Q: What chemical problem does this site pose for a binder?

A: The target is a HypC/HybG/HupF family hydrogenase formation chaperone from a Geodermatophilaceae bacterium. Its site is mostly strands and loops, where leucines and prolines lie beside charged side chains and exposed backbone. A binder has to cover the nonpolar parts while satisfying the polar groups it takes away from water. All structures and binding effects here are model predictions, and experiments might show otherwise.

Q: The binder is a nanobody, and these are the sequences, each numbered sequentially with no antibody scheme.

Target: MCLTVPGQILGLAPDSLGQVALVDVIGVSRRVNVGTLDDEQQVGPGDWILIHMGCALAKIDETEATRLLGSLTPGSHPGSSADPR

Starting nanobody: QVQLQESGGGLVQAGGSLRLSCVASGRLASTSVSVWFRQAPGKERKFVAAIELGKAYYAESVKGRFTISRDNAKNTVHLQMNSLKPEDTAVYYCHSYDWDTERDYWGKGTQVTVSS

Mutations are always in the nanobody, and the starting design is the current lead until something beats it. Should the mutant A50->V/Y57->W/Y97->H/W99->L be considered a downgrade?

A: Yes, a predicted downgrade. In the lead, CDR2 residues A50 and Y57 lie by target P45, the first only grazing it. In CDR3, Y97 rests on target L22, and W99 spreads over target L12, A13, P14, A21, L22 and R31. The mutant has no reliable docked structure, and the blame cannot be divided among its mutations.

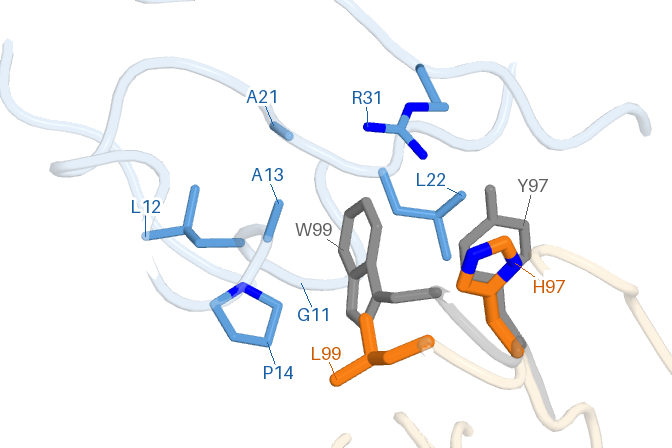
W99->L and Y97->H are laid onto the lead's pose near target L12, P14, L22 and R31, with old side chains gray, new ones orange and target residues blue. In every panel, a dashed line is a polar contact in that particular model; only those that persist from model to model count as bonds in the text.

Q: Tag T31->L/V33->A/Y97->W/W99->L as better, worse or a tie.

A: Worse, by prediction. In CDR1, T31 meets target P14 and V33 covers target G11. Both change along with the two CDR3 aromatics, and no dependable placement emerges to show which matters.

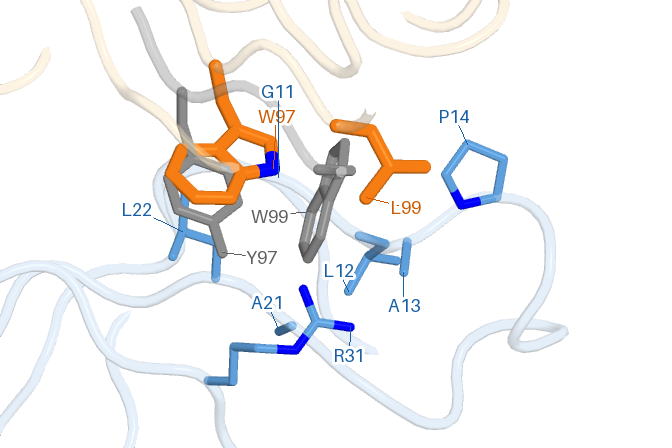
W99->L and Y97->W are shown near target L12, P14, L22 and R31.

Q: My colleague thinks W99->V binds more poorly than the current lead. Is that true?

A: The predictions agree with your colleague. This mutation alone leaves the binding mode uncertain. Valine is hydrophobic too, but presumably far too small to reach from target P14 to R31 as the indole does.

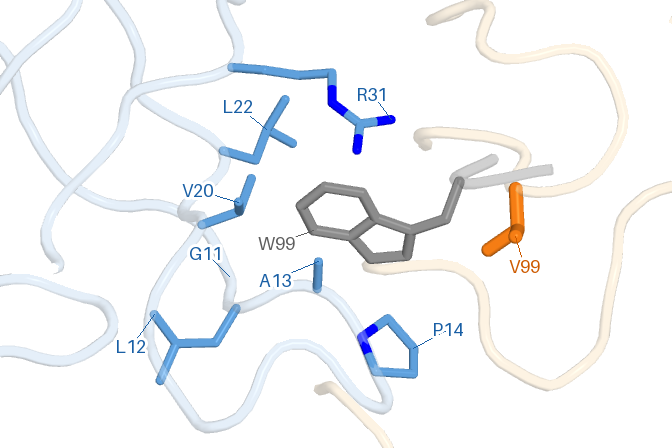
W99->V is overlaid on the lead's pose beside target L12, P14, L22 and R31.

Q: Were the binder to carry V33->I/A50->P/E52->I/Y97->M, how would it fare?

A: Likely worse than the current lead. E52, in CDR2, hydrogen-bonds to the backbone of target L12, which an isoleucine side chain cannot do. That is only one possible cause, since the other mutations also fall at the interface and the mutant docks without confidence.

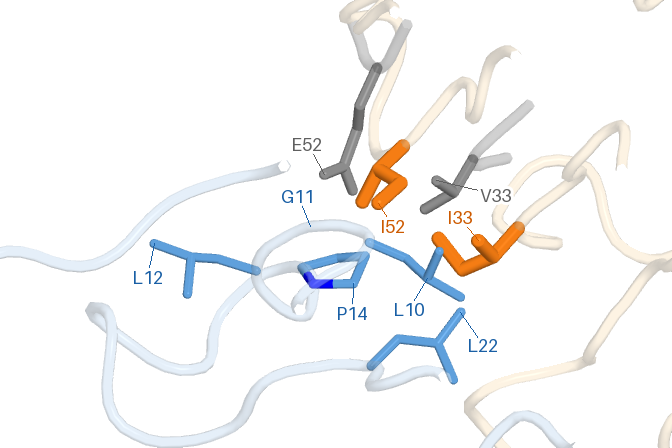
E52->I and V33->I appear with target L10, G11, L12, P14 and L22.

Q: Is Y97->H on its own a downgrade?

A: Yes, it is predicted to be, and no trustworthy complex results. Histidine is smaller and more polar than tyrosine, so it may make a poorer cover for target L22.

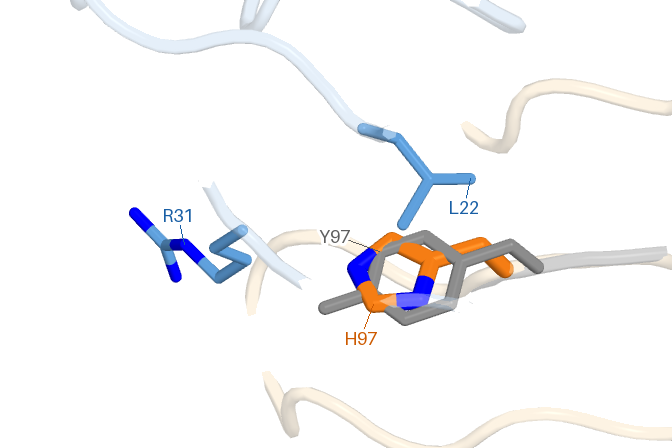
Y97->H is shown beside target L22 and R31.

Q: Better, worse or a tie for T31->I/E52->G/Y57->H/D104->L?

A: Worse, as computed. Glycine removes the side chain that bonds to target L12, while the residues against target P14 and P45 also change, as does D104 in CDR3, which brushes target S29. Without a reliable structure, the cause stays open.

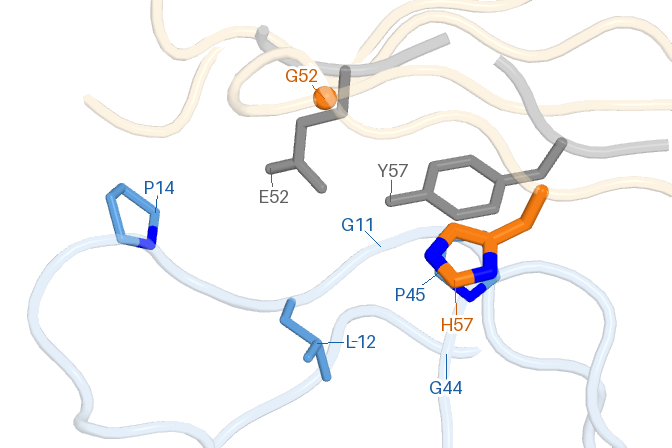
Y57->H and E52->G are drawn with target L12, P14 and P45.

Q: Is my colleague right that E52->H weakens binding?

A: Yes, according to the predictions. Histidine can form hydrogen bonds, but its shorter, stiffer side chain may not reach the target's L12 backbone at a suitable angle. The mutant's placement is too uncertain to confirm this.

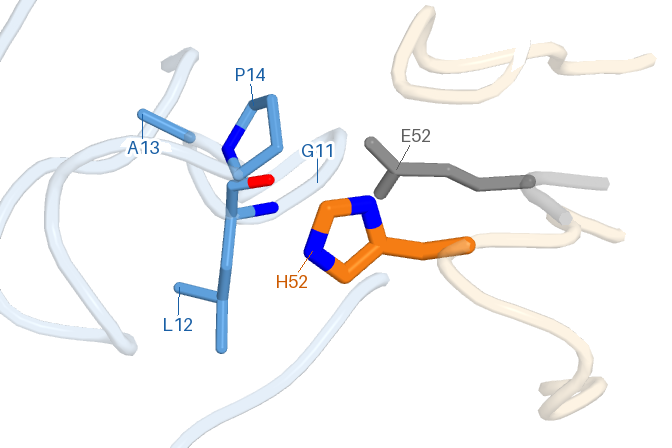
E52->H appears near target G11, L12, A13 and P14.

Q: How would a binder carrying Y97->R fare?

A: Likely worse than the current lead, with no convincing binding mode. Arginine trades the ring on target L22 for a flexible, positive side chain near target R31. Poorer packing and charge repulsion are both plausible.

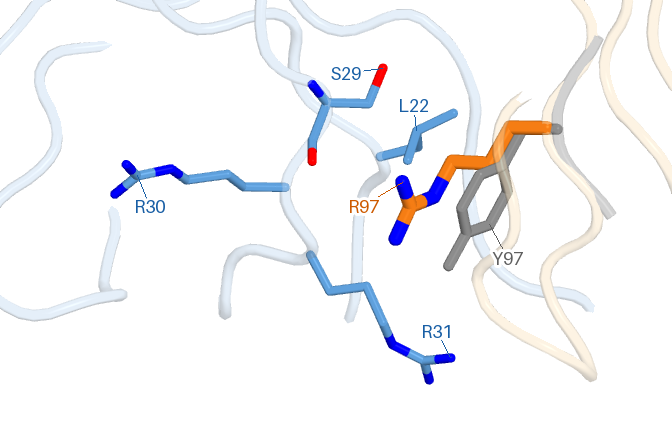
Y97->R is laid onto the lead's pose near target L22, S29 and R31.

Q: Should S32->V/V33->T/W99->F/E102->Y count as a downgrade?

A: Yes, a predicted downgrade, again without a dependable complex. S32 in CDR1 has no lasting contact, but the other mutations put a hydroxyl by target G11, shrink the ring at 99 and remove the salt bridge from CDR3's E102 to target R31. Their effects cannot be separated.

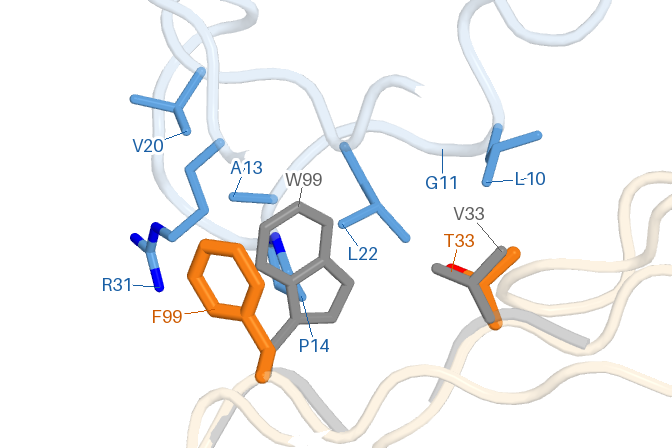
W99->F and V33->T are overlaid on the lead's pose near target G11, P14, L22 and R31.

Q: Which tag does E52->Q get: better, worse or tie?

A: Better, by prediction, so it becomes the current lead. Glutamine keeps the hydrogen bond to the backbone of target L12, and the binder's W99 gains contact with target G11. The amide has glutamate's reach without its charge, so it probably costs less to draw out of water, and it can donate a hydrogen bond as well as accept one.

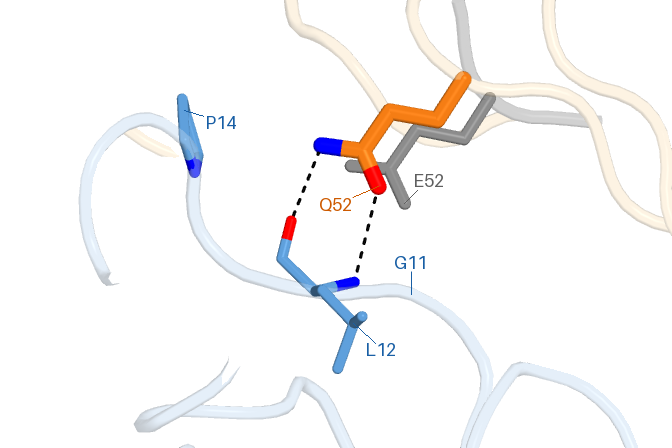
E52->Q is shown with target G11, L12 and P14.

Q: My colleague expects V33->H/Q52->L/Y57->I/W99->Y to bind more poorly than this lead. Do you?

A: Yes, predicted binding is far poorer. The mutant gives up the amide that bonds to target L12 and the broad indole, and alters the side chains on target G11 and P45. It cannot be placed reliably, so no single loss accounts for the drop.

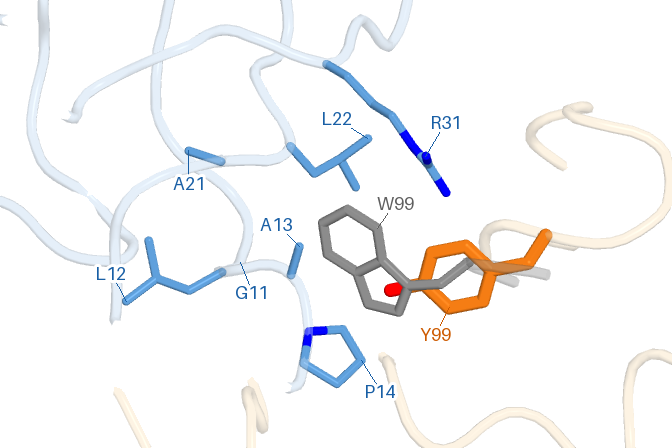
W99->Y is laid onto the lead's pose beside target L12, P14, L22 and R31.

Q: Were the binder to carry D104->S, how would it do?

A: Likely on par with the current lead, which stays. Serine, like aspartate, only skims target S29. The binder's F37 picks up contact with target D24, and its H95 a hydrogen bond to target S29, with no clear net benefit.

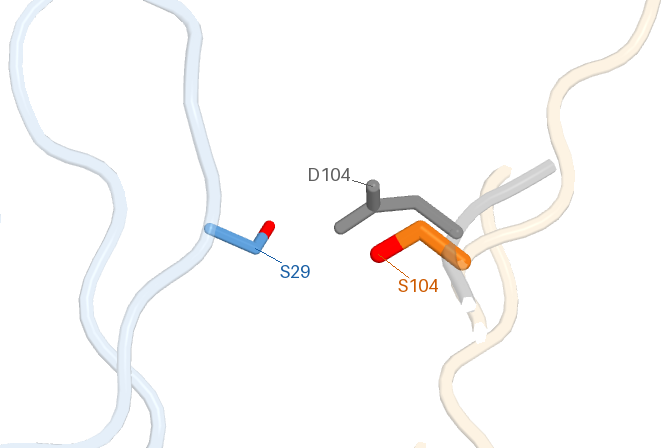
D104->S is drawn next to target S29.

Q: Is D104->K a downgrade?

A: No, essentially a lateral move in the predictions, and it is not kept. Lysine lies against target S29 and hydrogen-bonds to its backbone. The same F37 and H95 contacts appear, and the binder's R45 bonds to the backbone of target G27, while W99 loses target G11. This lead seems to tolerate either charge at 104.

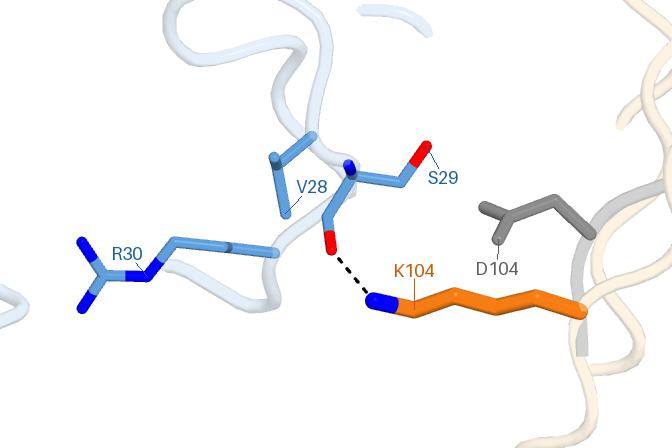
D104->K appears with target V28, S29 and R30.

Q: Tag E102->Y as better, worse or a tie.

A: Worse, as modelled. Tyrosine rests against target R31 but cannot form glutamate's salt bridge, and in this setting the exchange apparently does not pay. The binder's W99 also loses target G11, although its R45 gains a bond to the backbone of target G27.

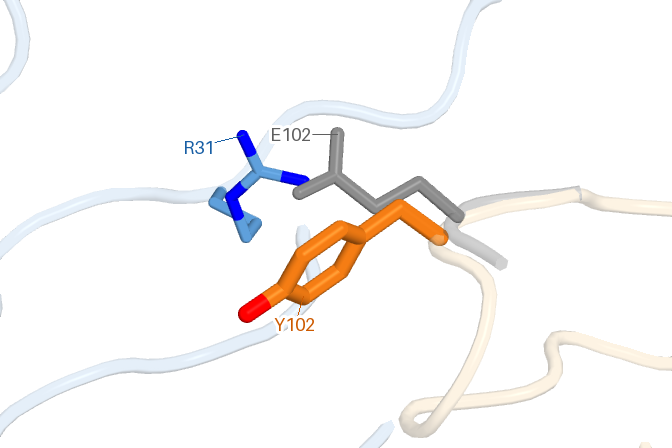
E102->Y is shown beside target R31.

Q: Is it true, as my colleague thinks, that S32->A/V33->F/A56->P/E102->Y binds more poorly than the current lead?

A: No, it is predicted to bind more strongly, and all four mutations carry forward. Where V33 reached only target G11, F33 covers target L10, G11 and L22. Glycine has no side chain, which plausibly leaves room for a ring between the leucines. The binder's Q52 now also presses on target L12, its W99 gives up G11 but bonds to the L12 backbone, and its Y93 meets target R85.

Y102 again trades the salt bridge for packing on target R31, while A32 and CDR2's P56 make no steady contact. F33 is a tempting explanation, but it is never tested alone, so the gain belongs to the set.

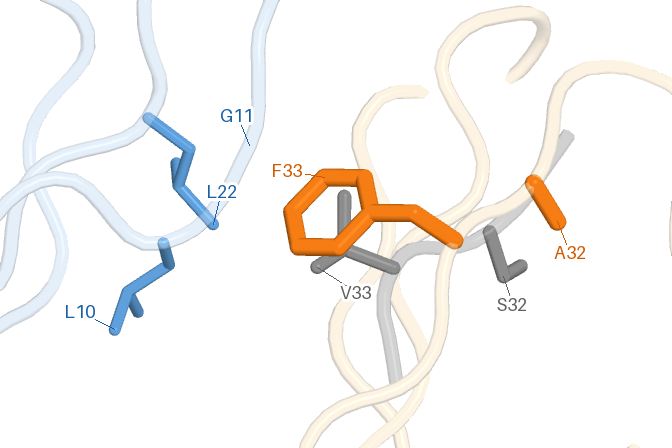
V33->F and S32->A are drawn with target L10, G11 and L22.

Q: How would D104->K fare on this new lead?

A: Likely far worse. In this background D104 hydrogen-bonds to target S29, and lysine replaces that with packing and a bond to the S29 backbone. The binder's E44 and Y93 lose target P78 and R85, and a like-charge approach between binder R45 and target R85 also disappears. These changes do not readily explain so large a drop, but a mutation that is neutral in one design can evidently be costly in a close relative.

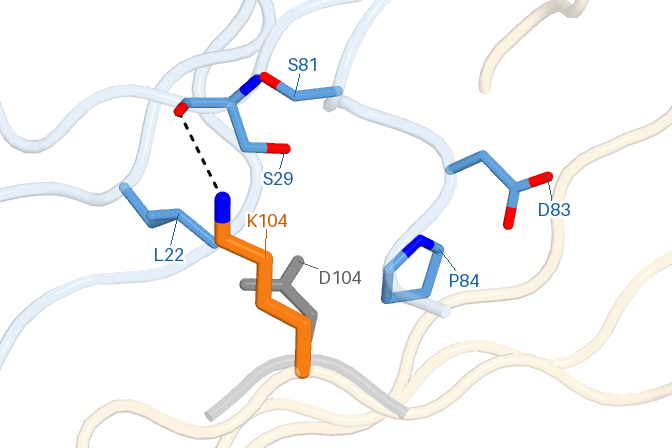
D104->K is shown near target L22, S29, S81, D83 and P84.

Q: Should A29->S be considered a downgrade from the current lead?

A: No, a predicted upgrade, and it is kept. Neither alanine nor serine at this CDR1 position has a steady contact with the target. The E44, Y93 and R45 encounters with target P78 and R85 vanish here too, so their loss does not distinguish this mutant from the previous one. Serine might influence the loop's shape, but the contacts do not explain the gain.

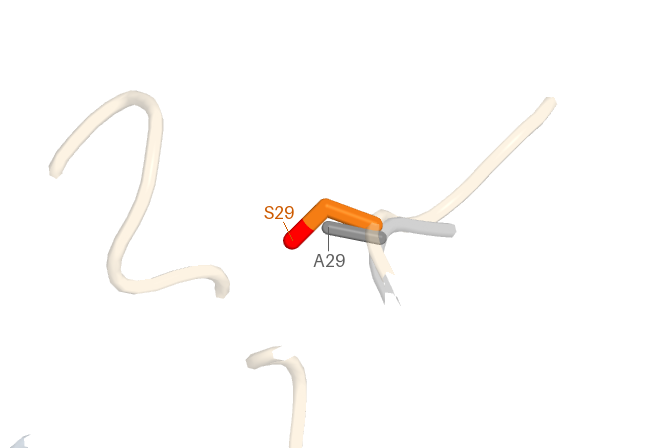
A29->S is shown with no target residue close enough to draw.

Q: Which design is best overall?

A: That last mutant, which carries A29->S/S32->A/V33->F/E52->Q/A56->P/E102->Y. It is predicted to bind far better than the starting design, and its interface is modelled with confidence.

Final nanobody: QVQLQESGGGLVQAGGSLRLSCVASGRLSSTAFSVWFRQAPGKERKFVAAIQLGKPYYAESVKGRFTISRDNAKNTVHLQMNSLKPEDTAVYYCHSYDWDTYRDYWGKGTQVTVSS

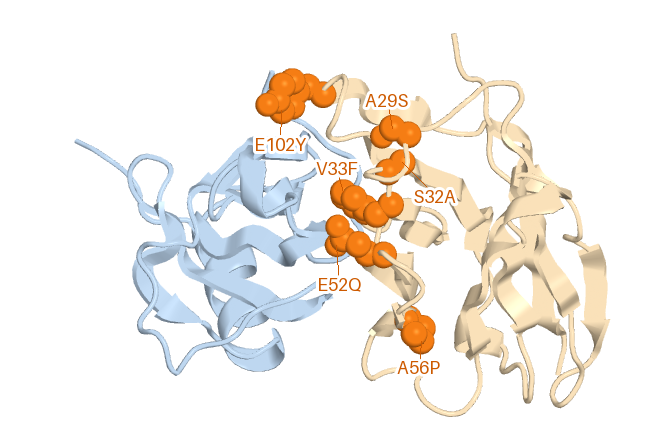
The whole final complex is shown with the target pale blue, the binder pale orange and side chains that differ from the start as orange spheres.

Q: What does this target want from a binder?

A: The predictions favor aromatic cover for the target stretch from L10 to P14 and for neighboring L22. The binder's W99 makes the broadest contact, reaching across to target R31 and bonding to the L12 backbone. Y97 covers target L22 and ends up hydrogen-bonded to R31, while F33 spans target L10, G11 and L22. At 52, the neutral amide of glutamine is preferred to glutamate or histidine as a partner for the L12 backbone.

Around this core, the binder's T31 and Y57 rest on target P14 and P45, and framework residues F37, E44 and F47 meet target L10, G79, and Q8 with G46, respectively. None of these is tested alone. Serine is favored at binder position 29, for unclear reasons.

The predictions argue against shrinking W99, against histidine or arginine at 97, and against lysine at 104 once the aspartate there bonds to target S29. Tyrosine at 102 is supported only together with A32, F33 and P56; without them, the predictions favor glutamate and its salt bridge to target R31.